# Designing a nanobody against a Desulfofustis glutaredoxin

This site on a glutaredoxin from Desulfofustis mixes acidic side chains, hydrophobic patches and strand backbone. A binder must satisfy all three, because polar groups that lose their water need new partners. The structures and outcomes below are computed, not measured.

Target: MTDKKVSLLVLSTCLQCKALMELLKTHEIDYDVTHVDLMPKDERSELFKKMAPYNEKKAFPVIFIGDKAIIGFQRKLIMEELGVNQ

Starting nanobody: QVQLVESGGGLVQPGGSLRLSCAASGFTSKIRGLGWYRQAPGKQRELVARFINPGLSLYADSVKGRFTISGDNAKNTVYLQMNSLKPEDTAVYYCNALALDPRNPRKLIQYWGQGTQVTVSS

Backbone model:
Amino acid sequence: MTDKKVSLLVLSTCLQCKALMELLKTHEIDYDVTHVDLMPKDERSELFKKMAPYNEKKAFPVIFIGDKAIIGFQRKLIMEELGVNQ
Amino acid sequence: QVQLVESGGGLVQPGGSLRLSCAASGFTSKIRGLGWYRQAPGKQRELVARFINPGLSLYADSVKGRFTISGDNAKNTVYLQMNSLKPEDTAVYYCNALALDPRNPRKLIQYWGQGTQVTVSS
Repeated sequence: MTDKKVSLLVLSTCLQCKALMELLKTHEIDYDVTHVDLMPKDERSELFKKMAPYNEKKAFPVIFIGDKAIIGFQRKLIMEELGVNQ
Repeated sequence: QVQLVESGGGLVQPGGSLRLSCAASGFTSKIRGLGWYRQAPGKQRELVARFINPGLSLYADSVKGRFTISGDNAKNTVYLQMNSLKPEDTAVYYCNALALDPRNPRKLIQYWGQGTQVTVSS
């Protein structure tokens, strides 16, 4: 079990985002979540500007494990970073 | 009932510092973000800062490098450290909370505090 903070950026209608959240729940990983598509438009614009250096295609989900960001539901890489088996 | 309680506003000289606090209570669904907006006389309300997670916060260009937002979503509390204050920062500062609508999980509702006055003047 990781002791690092886990945070997600998701879209509320994104199936891969839901799958990632279910993966985290199954392994009892606590996490925070931000629904980017539901944010106020001016804040969403600022978020995309901030993400541009590391998420040029604006892909979701984005998962932060500590200070490392993983773009997309890369299941194997995410599980390795969390220290859990598939 | 939902409450957002702001504190820390006041009168300060240019170059000074203030720390605003906002405590949220009474939410039945999890708060998805706490942040600060401000409104100066004759201007539209504008974003100042939004706390997303310890490594990701949003700031208006006019406050970057001078203001720092911090918080703890588990404690429903957010702080705004305001350094190097300028007369242009004079405004009513509003705490803002985003929470999912308990009747519609695809909708965020914005909640607003009553505001706290910050005045930067000689």

Numbering runs sequentially along each chain, not by an antibody scheme. Each mutant is made from and compared with the incumbent, the best design so far.

## Ile52Leu

If Ile52Leu is introduced into CDR2, predicted binding stays about the same. Isoleucine only grazes target Leu9, Thr34, Met39 and Leu47, whereas leucine packs against Thr34. Binder Leu56 and Ser57 lose contacts with target Phe64 and Lys50, perhaps offsetting that gain. Ile52 stays.

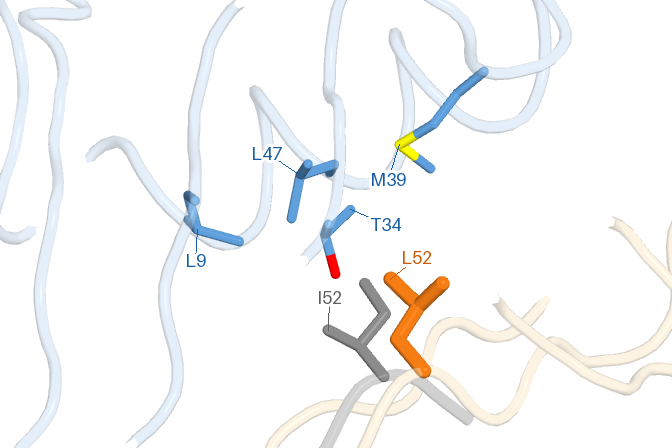
Ile52Leu near target Leu9, Thr34, Met39 and Leu47, with the old side chain gray, the new one orange and the target blue. Each close-up shows one of several predicted models, with close polar atoms joined by dashes; the text follows the consensus of the predictions, so the two can differ.

## Gly55Glu

In a word, the prediction for Gly55Glu is better. This CDR2 glycine makes no steady contact, while glutamate lies against target Phe64 and Asp67. With an acidic neighbor, the benefit probably comes from added packing rather than charge. This mutant becomes the incumbent.

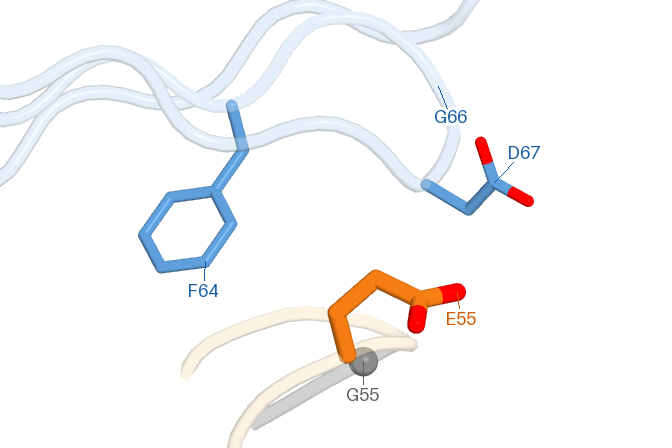
Gly55Glu beside target Phe64, Gly66 and Asp67.

## Arg32Lys

Arg32Lys, in CDR1, is likely on par with the incumbent in predicted binding. Arginine rests on target Val33 and His35; lysine instead hydrogen-bonds to the Val33 backbone. Contacts elsewhere come and go, apparently balancing out. Arg32 stays.

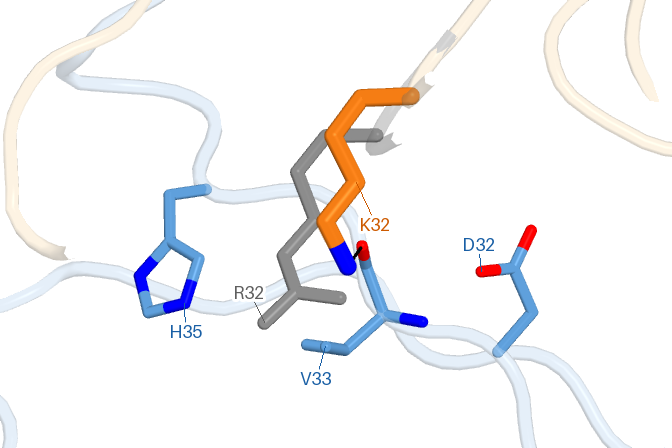
Arg32Lys beside target Asp32, Val33 and His35.

## Leu58Ser

The Leu58Ser mutant is predicted to be a far weaker binder. In CDR2, leucine covers Glu43, Glu46 and Leu47 on a target helix, but serine only brushes Glu46 and Lys50. Even glutamate has a nonpolar stem, so this acidic surface probably rewards hydrophobic cover. Leu58 is kept.

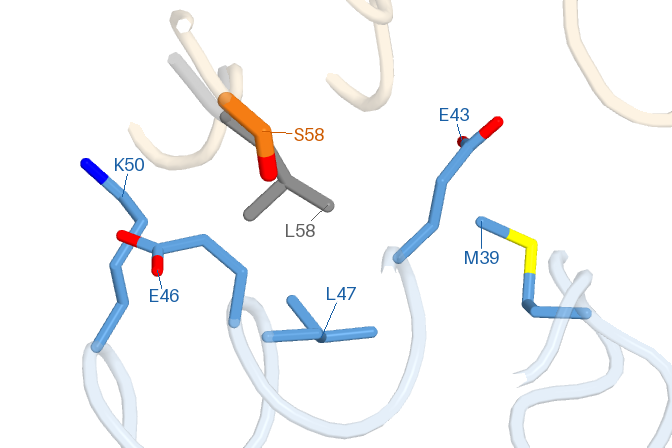
Leu58Ser facing target Glu43, Glu46, Leu47 and Lys50.

## Leu98Arg

With Leu98Arg in CDR3, binding is expected to change little. Arginine preserves leucine's packing on target Pro40 and adds a salt bridge to Glu43. That bridge may only repay the cost of removing water from the charges. Leu98 stays.

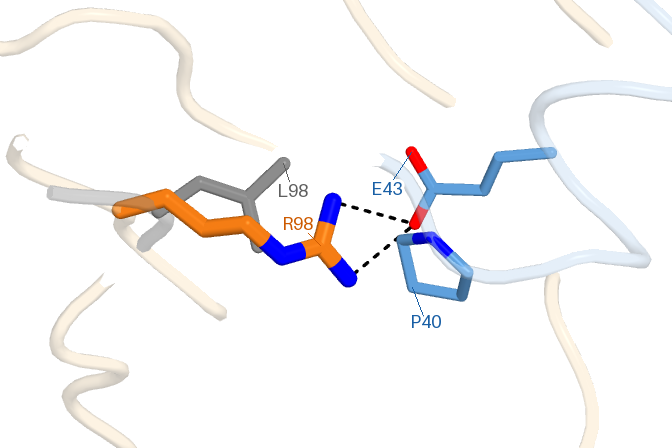
Leu98Arg near target Pro40 and Glu43.

## Lys107Thr

The one-word forecast for Lys107Thr is worse. Both side chains at this CDR3 position make only glancing contact with target Leu38, which does not explain the loss. Binder Arg106 now approaches target Lys18, so repulsion may contribute. Lys107 is kept.

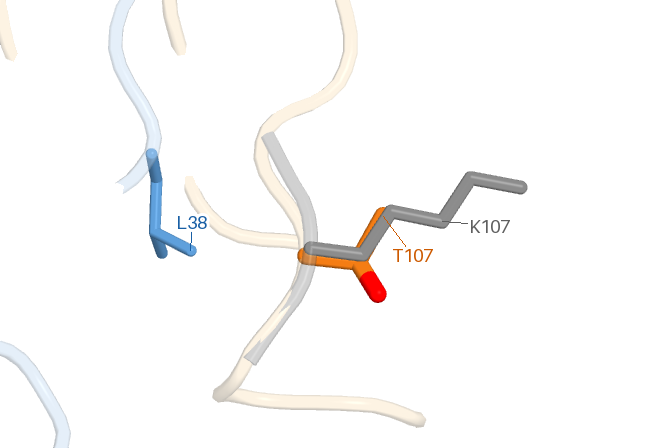
Lys107Thr near target Leu38.

## Gly33Asn

Gly33Asn likely binds more tightly than the incumbent, by prediction. Glycine in CDR1 has no stable partner, whereas asparagine both packs on and hydrogen-bonds to target Thr34. A compact, neutral amide seems to suit this strand's hydroxyl-bearing residue. Binder Lys30 also gains a salt bridge to target Asp30. Asn33 joins Glu55 in the incumbent.

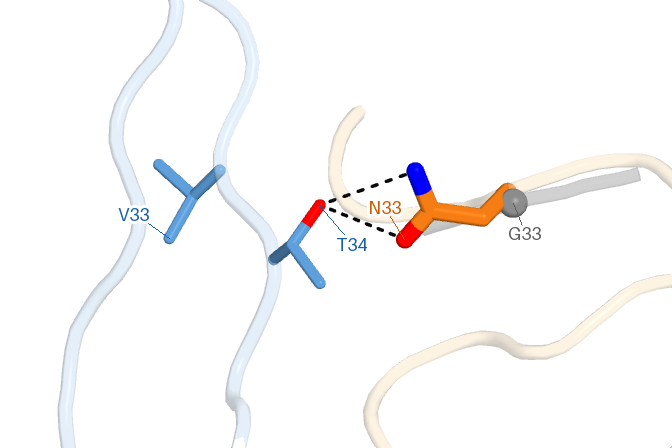
Gly33Asn beside target Val33 and Thr34.

## Asn33Tyr

As a variant of the incumbent, Asn33Tyr is a weaker predicted binder. Tyrosine trades the bond and packing at target Thr34 for contact with Met39, and binder Asn53 loses target Ser7. The ring is probably too large for asparagine's niche. Asn33 stays.

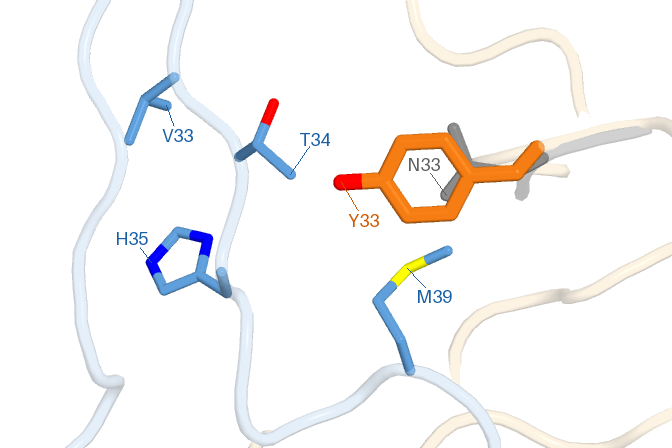
Asn33Tyr near target Thr34, His35 and Met39, with the old binder laid onto the new pose.

## Arg106His

If Arg106His is introduced into CDR3, modelled binding holds about level. Arginine leans on target Thr13; histidine packs on and hydrogen-bonds to Ser12. One loop contact appears to be worth about as much as the other. Arg106 stays.

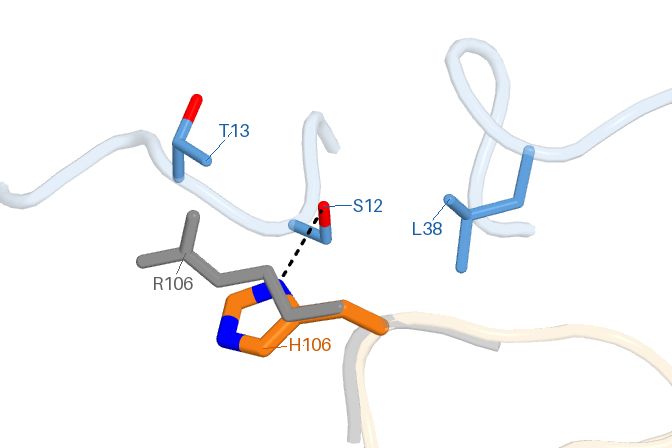
Arg106His near target Ser12, Thr13 and Leu38.

## Ile52Ser

Summed up, the prediction for Ile52Ser is much worse. Isoleucine lightly touches target Ser7, Leu9, Thr34 and Leu47; serine only skims Lys5 and Ser7. Binder Asn33 loses its hold on target Thr34, and binder Asn53 its packing on target Ser7. Since leucine is tolerated, hydrophobic bulk here probably supports the neighboring loops. Ile52 is kept.

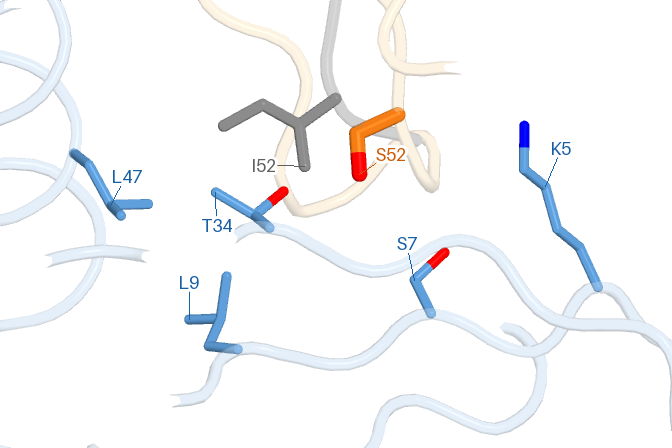
Ile52Ser near target Lys5, Ser7, Leu9, Thr34 and Leu47.

## Asn53Phe

Asn53Phe, in CDR2, is predicted to bind more loosely than the incumbent. Phenylalanine still packs on target Ser7 but cannot make asparagine's hydrogen bond to it. Binder Glu55 also loses target Phe64 and Asp67, suggesting that the ring crowds the loop. Asn53 stays.

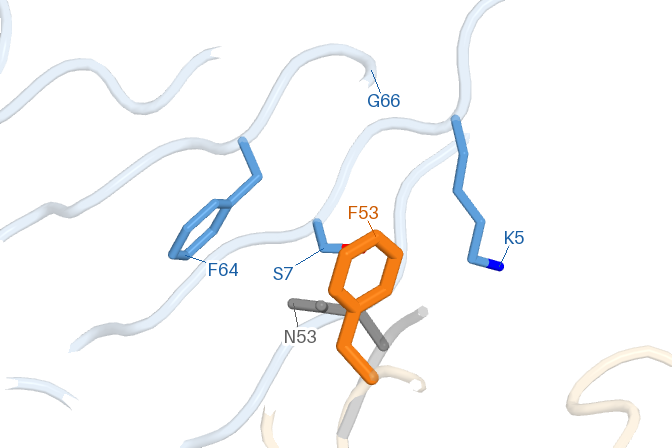
Asn53Phe near target Lys5, Ser7 and Phe64.

## Arg50His

The Arg50His mutant is expected to be a much weaker binder. This CDR2 arginine packs on target Glu43 and forms a salt bridge with it. With histidine, no reliable pose emerges, so its contacts cannot be read. Shorter and mostly uncharged, it presumably cannot replace that pairing. Arg50 is kept.

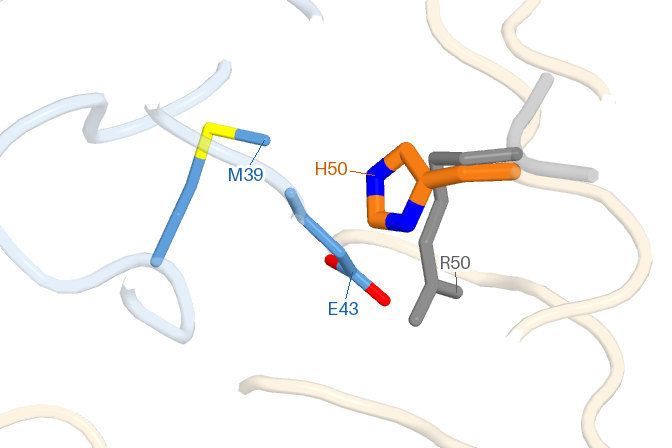
Arg50His near target Met39 and Glu43.

## Pro105Met

Introducing Pro105Met into CDR3 leaves predicted binding about the same. Proline grazes target Ser12 and Leu38, and methionine only Leu38. The position seems too peripheral for this swap to matter. Pro105 stays.

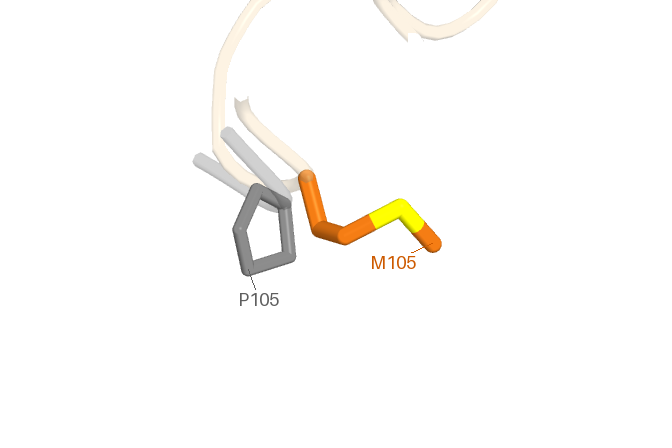
Pro105Met, with no target residue close enough to be drawn.

## Arg32Asp

For Arg32Asp, the predicted verdict is better. In the current incumbent, arginine has no steady contact. Aspartate packs on target His35 and hydrogen-bonds to both its side chain and its backbone. A short acceptor seems to fit where arginine and lysine, both long donors, perform alike. Binder Lys30 also switches its salt bridge from target Asp30 to target Asp32. The substitution enters the incumbent.

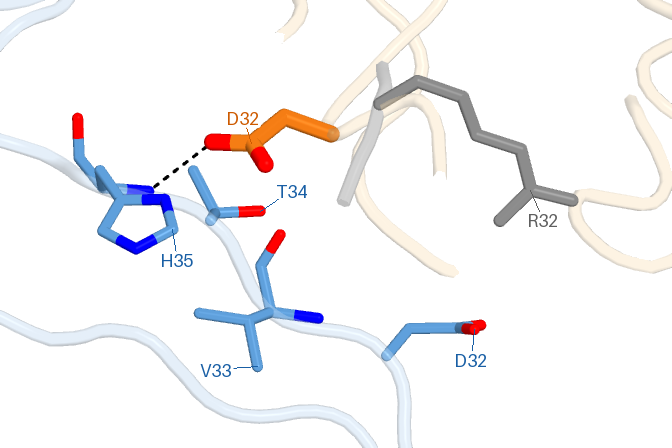
Arg32Asp beside target Asp32, Val33, Thr34 and His35.

## Asn33Asp

Asn33Asp is likely a far looser binder than the incumbent, as modelled. The pose changes, and aspartate pairs with target Arg44 in place of asparagine's contacts with Thr34. Although similar in size, it lacks the amide donor and puts a second negative charge beside binder Asp32; either could disfavor the original pose. Asn33 stays.

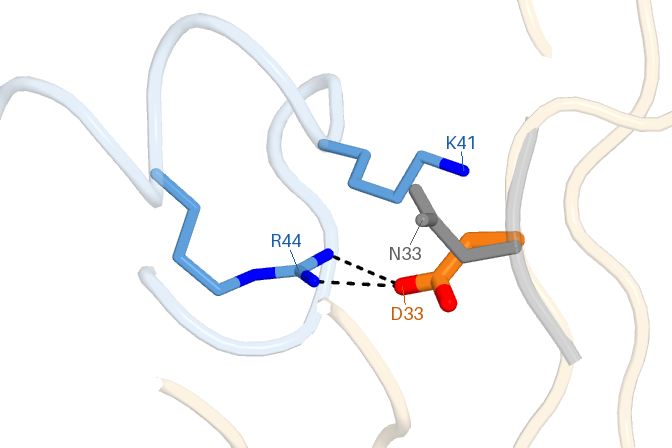
Asn33Asp near target Lys41 and Arg44, with the old binder laid onto the new pose.

## Asn53Phe with binder Asp32

On this incumbent, Asn53Phe again gives a weaker predicted binder. Asparagine now packs on target Ser7 and Phe64, and the ring keeps both and adds Lys5. Yet the Ser7 hydrogen bond and binder Glu55's packing vanish as before, apparently outweighing the added surface. Asn53 stays.

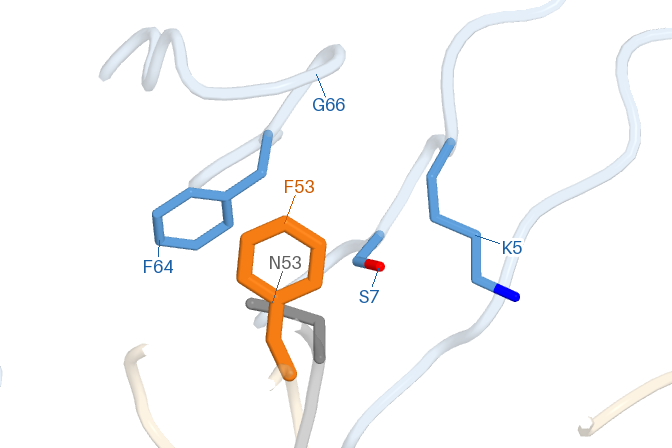
Asn53Phe beside target Lys5, Ser7, Phe64 and Gly66.

## Leu100Trp

If Leu100Trp is introduced into CDR3, binding is expected to stay about the same. Both side chains pack on target His35, and the larger ring finds no further partner, so its bulk seems to add little. Leu100 stays.

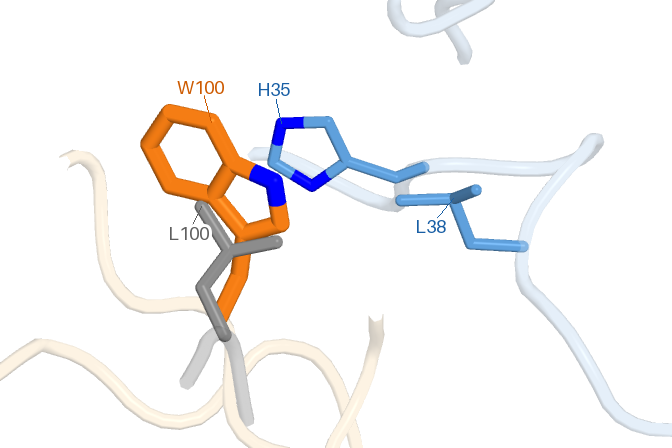
Leu100Trp near target His35 and Leu38.

## The resulting design

The best design carries Arg32Asp, Gly33Asn and Gly55Glu. It is predicted to bind far better than the starting nanobody, with a confidently modelled interface.

Final sequence: QVQLVESGGGLVQPGGSLRLSCAASGFTSKIDNLGWYRQAPGKQRELVARFINPELSLYADSVKGRFTISGDNAKNTVYLQMNSLKPEDTAVYYCNALALDPRNPRKLIQYWGQGTQVTVSS

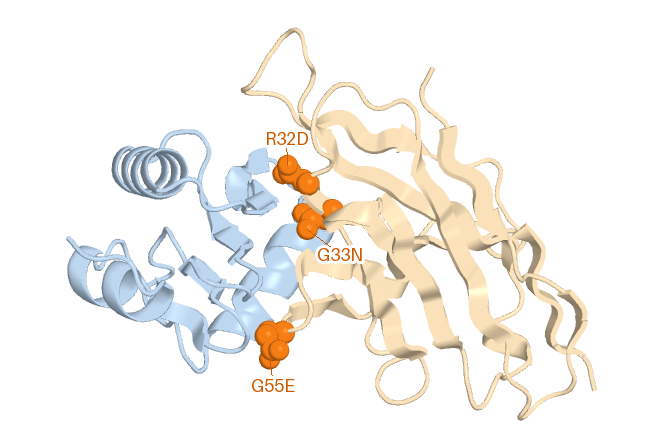
The final complex, with the target pale blue, the binder pale orange and the side chains that differ from the start as orange spheres.

## What this target wants

At the target helix, the predictions favor a long cation at binder position 50 to pair with target Glu43, and a hydrophobic side chain at 58 to cover target Glu43, Glu46 and Leu47. Binder position 52 needs aliphatic bulk despite its light contacts.

Along the target strands, they favor compact hydrogen-bonding residues: binder Asp32 for target His35, Asn33 for target Thr34, and Asn53 for target Ser7. Binder Glu55 adds packing on target Phe64 and Asp67.

They disfavor serine at binder positions 52 and 58, histidine at 50, aromatic rings at 33 and 53, aspartate at 33 and, for less clear reasons, threonine at 107. The other CDR3 substitutions tried are about neutral, even those that add a salt bridge or hydrogen bond.